Interviewer: The target is a bacterial cell wall hydrolase: MKVVLILDEFLKIPYNAKRYPRKKRVIDVFKGANCQLFVYEFLRCNGYDIPFDYRSSGLWEDQKFTKRVKSLKPFDILFFNKTSNSYGAHLGIYIGSDKVIHLSRVAGYAAVWGMEEFKKYDRYKYFLGAKRLKQKKV

The starting minibinder is: MKEFSSREEFIEYLAENVLEAYGNKEEALRDIAEYFYIYMGLSEERKEEAFDFALSYIENEGDDVSAEEVLEALAEFIEELKEE

The two are predicted to dock like this:
Amino acid sequence: MKVVLILDEFLKIPYNAKRYPRKKRVIDVFKGANCQLFVYEFLRCNGYDIPFDYRSSGLWEDQKFTKRVKSLKPFDILFFNKTSNSYGAHLGIYIGSDKVIHLSRVAGYAAVWGMEEFKKYDRYKYFLGAKRLKQKKV
Amino acid sequence: MKEFSSREEFIEYLAENVLEAYGNKEEALRDIAEYFYIYMGLSEERKEEAFDFALSYIENEGDDVSAEEVLEALAEFIEELKEE
């Protein structure tokens, strides 16, 4: 199993709701991102081909590029919300050892949180589950 | 054809009469994108970008933002697009 690497540069990225996944790809994520753009660019920098621009609900329902999983592995995409609804769910990347790298409005900058930290916030208190890319790393 | 004397009047109208009035946010936002297309001088391509941004913003920022906050964010997004 490959070691999950954390790029220090990613922890400097500020939250910016106006920079999100779209057809005209955002070239410089380091100027800011929302949680989905951050997750997709983090995965891309770690060797994954991300050929989609889904919002959280679309990614949750996707069966073409991703599958739902019950046992967590590094690079799994984790979904948190105030309810079990996937609409507007917050995304993070599992990096092993009960830790998640994510970019949230609450934190203001990208951060690594333990899984239990999310439960402290009403907005993130419900863990919907995890999705895994079907592809292998490039 | 509704006419507006200021951007503030435009945003207030859309907040009260379109975004908050519609039960379906996607339907409301599609109409709102047409208004921004008309009143901010967007190309047809930019109209679709405005609609897509508004959907993403409402989904991600959720119930914690007012209708006016959504529309102001959309206006700012459009201004940034024009600079590019």

Designer: All structures and substitution effects here are inferred from computer predictions, not measured.

Interviewer: What does I58Y, in the binder's third helix, do?

Designer: It is predicted to be advantageous and is carried forward. Like the isoleucine, the tyrosine only grazes the target's Tyr87, and binder Asp52 loses its salt bridge to target Arg55, so the contacts don't explain the gain.

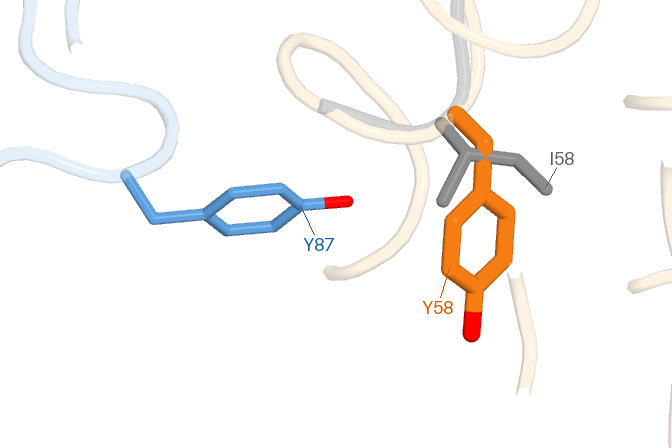
I58Y beside target Tyr87, with the old side chain gray, the new one orange and the target's residues blue. Throughout, dashed lines are the polar contacts of just the one model drawn; only those that persist from model to model count as bonds in the text.

Interviewer: And F53V, in the same helix?

Designer: That is predicted to be severely damaging. Binder Phe53 lies against the target's Lys18 and Tyr20, with a backbone hydrogen bond to the latter. With valine, no reliable complex emerges. Its short, branched side chain probably cannot cover the surface the ring does.

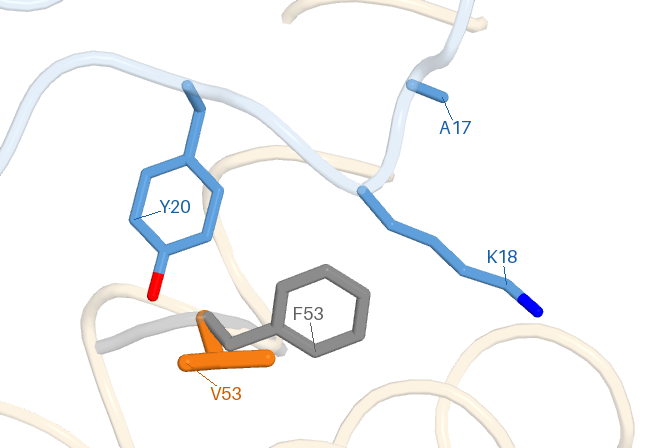
F53V with target Ala17, Lys18 and Tyr20.

Interviewer: What about N60E, further along?

Designer: It underperforms badly in silico. Binder Asn60 hydrogen-bonds to target Gln36, whereas the glutamate variant cannot be placed with confidence. The extra length or the charge may be at fault.

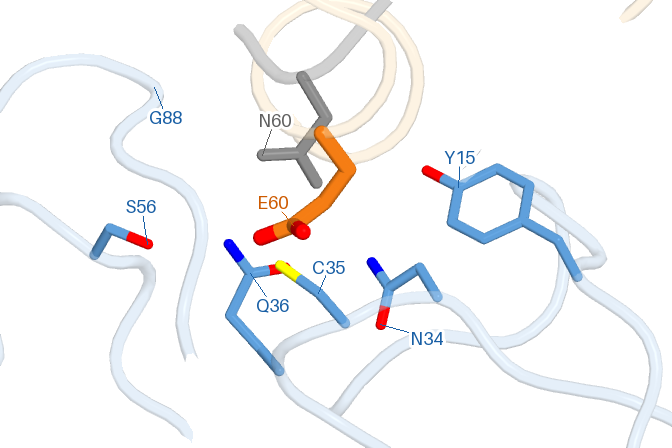
N60E laid onto the earlier design's pose, near target Tyr15, Asn34 and Gln36.

Interviewer: How does L81E fare, in the fourth helix?

Designer: It is predicted to be tolerated, without real gain, so leucine stays. A glancing contact with target Arg22 becomes a salt bridge, perhaps worth little because water competes for both charges.

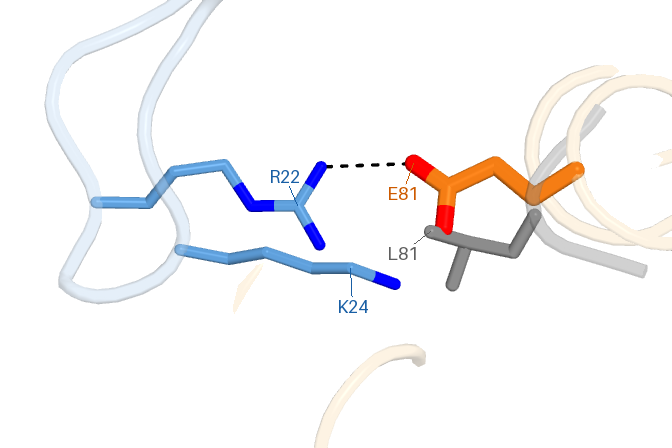
L81E with target Arg22 and Lys24.

Interviewer: And next door, E80V?

Designer: The variant is predicted to bind far more weakly. Binder Glu80 forms a salt bridge with target Lys18, and valine leaves no dependable binding arrangement. Both the lost charge and valine's poor fit to helices could contribute.

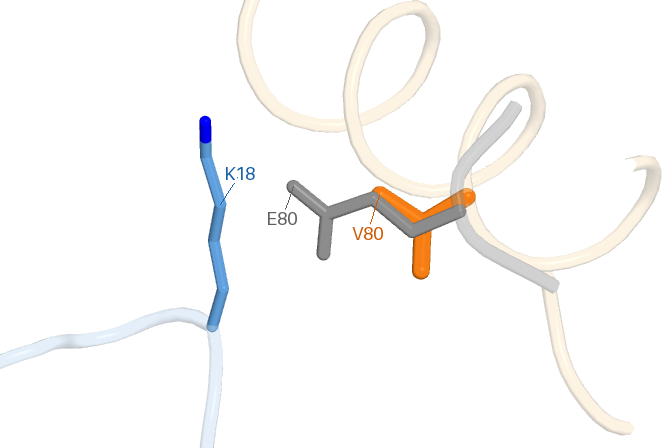
E80V with target Lys18.

Interviewer: What happens with D63A, back in the third helix?

Designer: It is about neutral in silico and isn't kept. Binder Asp63 pairs with target Lys82, while alanine makes no lasting contact. Meanwhile, binder Glu59 gains a hydrogen bond to the backbone of target Ser57. This salt bridge seems dispensable.

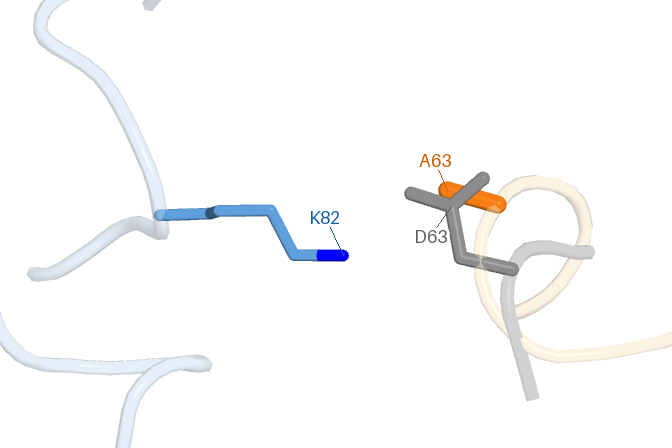
D63A with target Lys82.

Interviewer: What does E80Y do?

Designer: It underperforms the best design so far in silico. Tyrosine rests against target Lys18 and hydrogen-bonds to target Arg19, but gives up the salt bridge. Elsewhere, binder Asp52 regains its bridge to target Arg55, and binder Glu61 loses contact with target Ala17. Together with the valine result, this suggests that negative charge matters here.

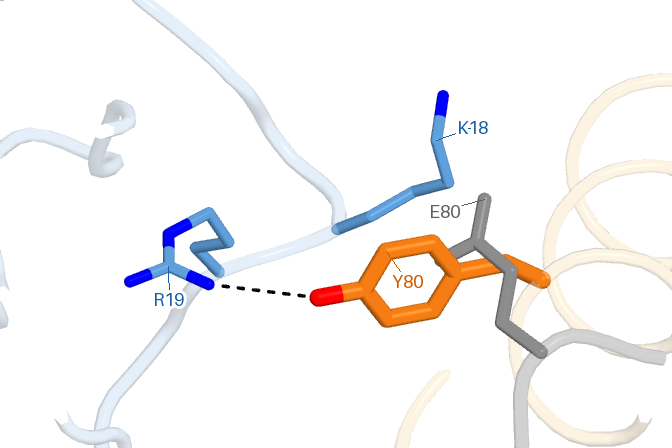
E80Y with target Lys18 and Arg19.

Interviewer: And D64E, in the third helix?

Designer: Predicted binding is much weaker. Binder Asp64 makes a salt bridge with target Arg105, but glutamate only skims that residue and target Arg123. Binder Asp52 also stops packing against target Tyr20. The charge is unchanged, so the extra methylene probably misplaces it.

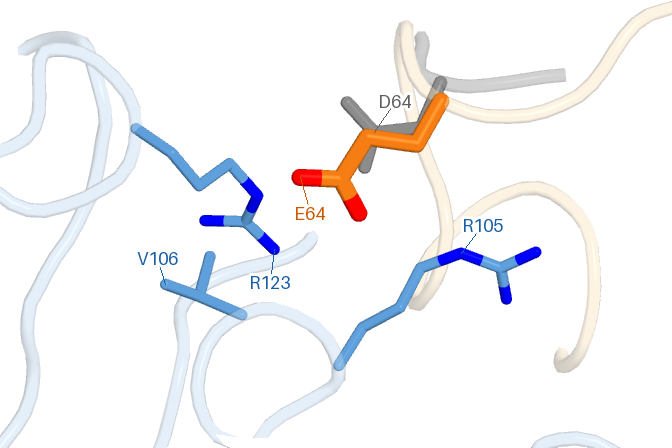
D64E with target Arg105, Val106 and Arg123.

Interviewer: What about the opposite exchange in that helix, E59D?

Designer: It is predicted to be very damaging. Binder Glu59 fits against the target's Arg55, Tyr87 and Gly88, forming a salt bridge with the arginine and a hydrogen bond to the glycine backbone. Aspartate yields no trustworthy complex, plausibly because it is too short to reach both partners.

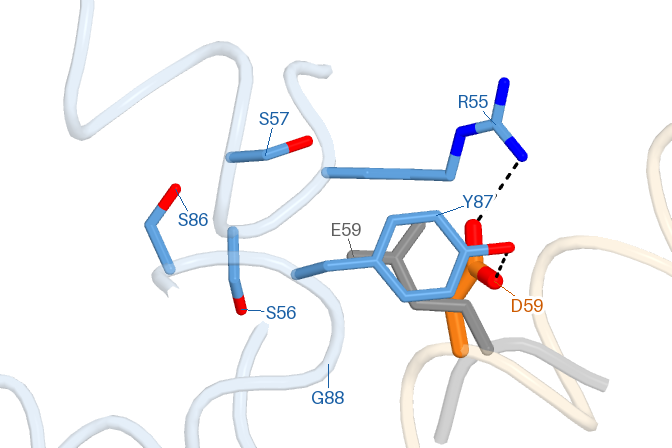
E59D with target Arg55, Tyr87 and Gly88.

Interviewer: How does the nearby E61W turn out?

Designer: In silico, it underperforms by a wide margin. Binder Glu61 touches the target's Tyr15 and Ala17, hydrogen-bonds to that tyrosine and pairs with target Arg105. With tryptophan, the binder's placement becomes uncertain. A bulky, neutral ring presumably cannot replace those polar links.

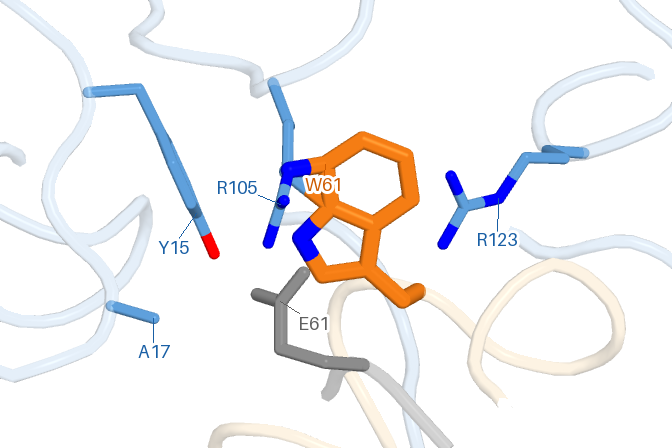
E61W with target Tyr15, Ala17, Arg105 and Arg123.

Interviewer: What comes of N60D?

Designer: Much weaker predicted binding, with no convincing complex. Aspartate is about the size of asparagine, but it is charged and lacks the amide's hydrogen-bond donor, which the link to target Gln36 may need.

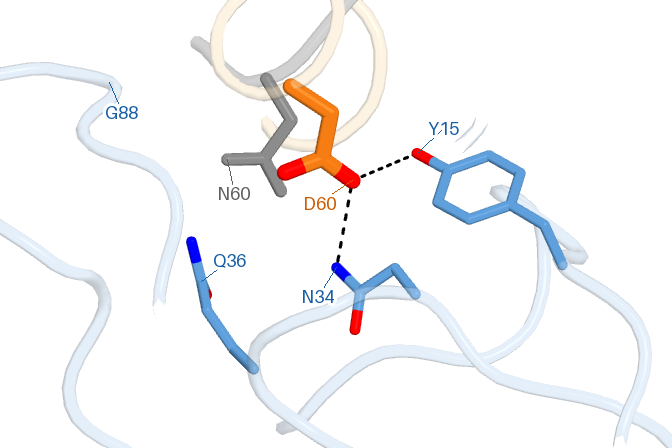
N60D with target Tyr15, Asn34, Gln36 and Gly88.

Interviewer: And a positive charge there, N60K?

Designer: That too is predicted to be severely damaging, again without a reliable placement. Since both acids and a base fare poorly, the site by target Gln36 appears to prefer a compact, neutral amide.

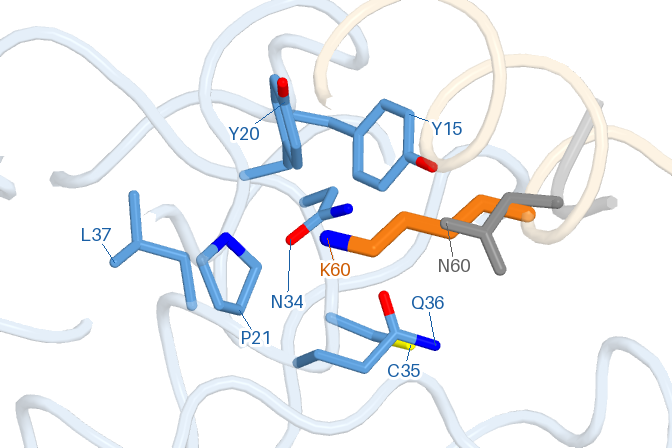
N60K laid onto the earlier design's pose, near target Tyr15, Tyr20 and Gln36.

Interviewer: What about E76W, in the fourth helix?

Designer: It is predicted to bind more weakly. Tryptophan trades a salt bridge to target Lys18 for packing, and binder Glu80 loses its own bridge to that lysine. Binder Asp52 regains its pairing with target Arg55 but no longer lies against target Tyr20. Ring contact seems a poor exchange for the charge pairs.

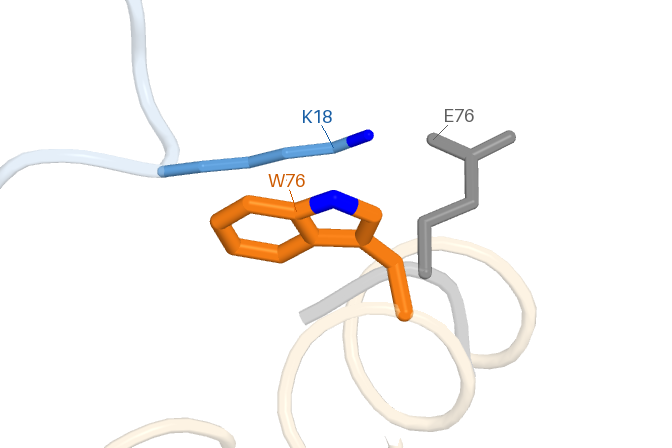
E76W with target Lys18.

Interviewer: And L55V, in the third helix?

Designer: This substitution is predicted to be tolerated, with no clear benefit, so leucine remains. Either side chain merely brushes target Arg55, which may be why so little changes.

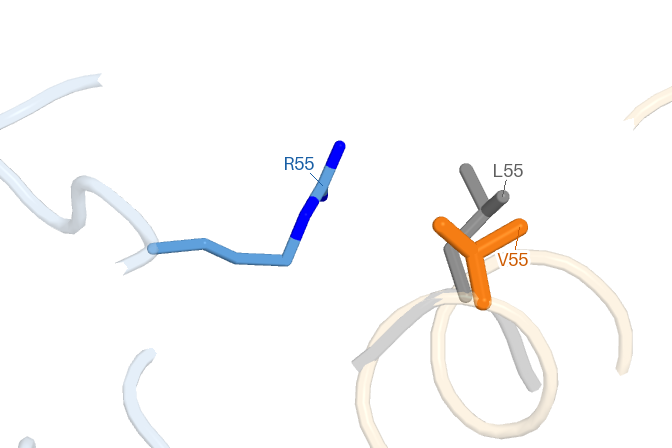
L55V with target Arg55.

Interviewer: What does its neighbour S56F do?

Designer: It is predicted to bind far more tightly and joins I58Y in the best design so far. The serine packed only against target Tyr20, while phenylalanine also reaches the target's Pro21, Gln36, Tyr54 and Arg55. The ring probably fills space left empty by serine. Binder Glu59 also gains a hydrogen bond to the backbone of target Ser57, though binder Glu61 loses its packing against target Tyr15.

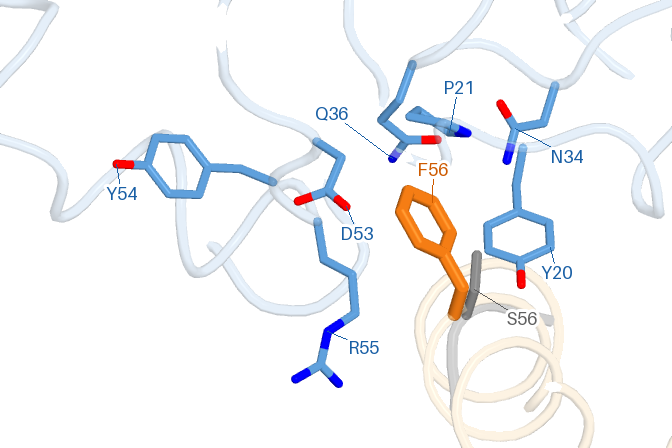
S56F with target Tyr20, Pro21, Gln36, Tyr54 and Arg55.

Interviewer: The next step is Y57Q, one position along. How does it do?

Designer: It underperforms heavily in silico. Binder Tyr57 sits against target Ala17, and glutamine gives no well-defined complex. A flexible, polar chain likely cannot stand in for a flat ring over that small, nonpolar residue.

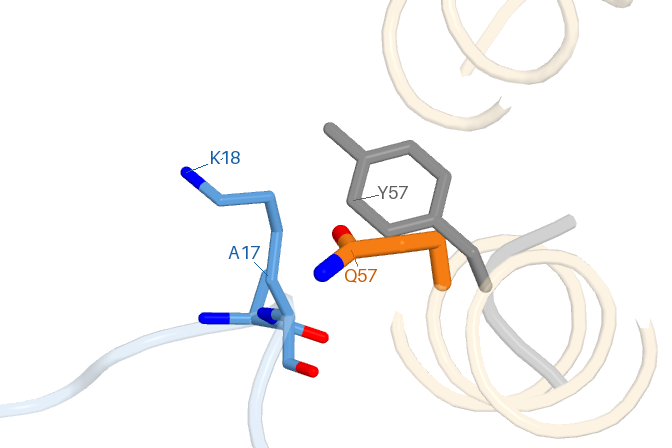
Y57Q laid onto the earlier design's pose, with target Ala17 and Lys18.

Interviewer: And A73M, in the fourth helix?

Designer: It outperforms the best design so far in silico and is kept. Alanine hardly reaches target Lys18, whereas methionine lies against it, probably along the lysine's hydrocarbon stem. The binder's Phe77 and Glu80 also gain packing there. Binder Asn60 adds a backbone hydrogen bond with target Arg123, while binder Glu61 loses contact with target Ala17.

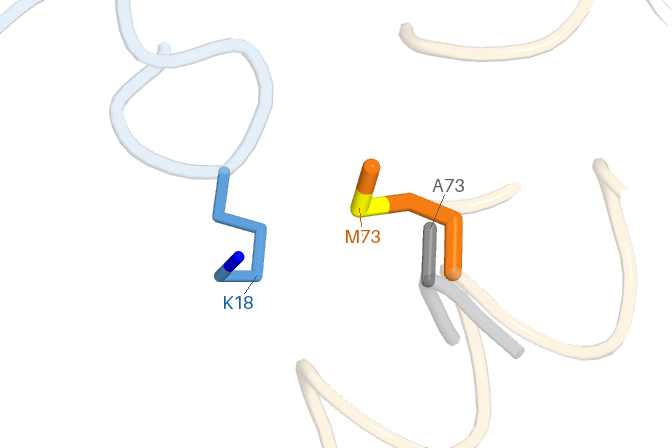
A73M with target Lys18.

Interviewer: What about D64P?

Designer: It is predicted to be highly damaging. By now binder Asp64 forms salt bridges with the target's Lys82, Arg105 and Arg123, and proline keeps no consistent contact. Proline may also distort the helix, but the glutamate result points to a need for a precisely placed charge.

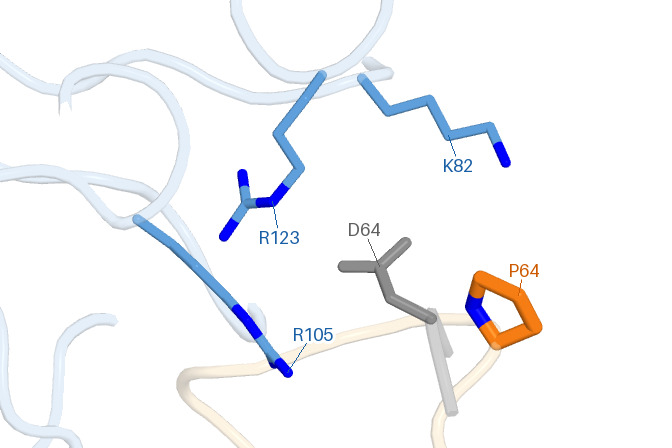
D64P with target Lys82, Arg105 and Arg123.

Interviewer: Which design is best overall?

Designer: The one carrying I58Y, S56F and A73M. It has a confidently modelled interface and is predicted to bind far more tightly than the starting design.

Its sequence is: MKEFSSREEFIEYLAENVLEAYGNKEEALRDIAEYFYIYMGLSEERKEEAFDFALFYYENEGDDVSAEEVLEMLAEFIEELKEE

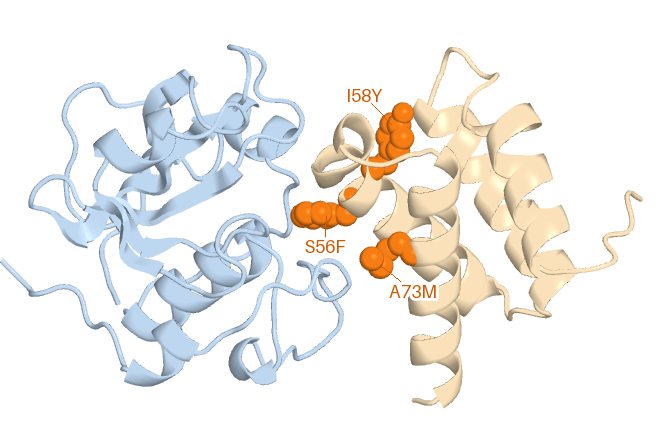
The final complex, with the target pale blue, the binder pale orange and the side chains changed by I58Y, S56F and A73M as orange spheres.

Interviewer: So what does this target want from a binder?

Designer: The predictions favor an aromatic centre on the binder's third helix, with Phe53, Phe56 and Tyr57 covering the target's Ala17, Lys18, Tyr20 and Pro21. Tyrosine is also preferred to isoleucine at binder position 58, for unclear reasons.

Beside that centre, they favor polar groups of the proper length: binder Glu59 for target Arg55, binder Glu61 for target Tyr15 and Arg105, binder Asp64 for the basic cluster around Arg105, and the binder's neutral Asn60 for target Gln36. On the fourth helix, they favor surrounding target Lys18 with packing from the binder's Met73 and Phe77 and negative charge from its Glu76 and Glu80.

Binder positions 55, 63 and 81 look more forgiving, judging by one substitution each. The predictions argue against removing the central rings, putting a charge at position 60, trading the key acids for uncharged residues, or treating aspartate and glutamate as interchangeable at positions 59 and 64.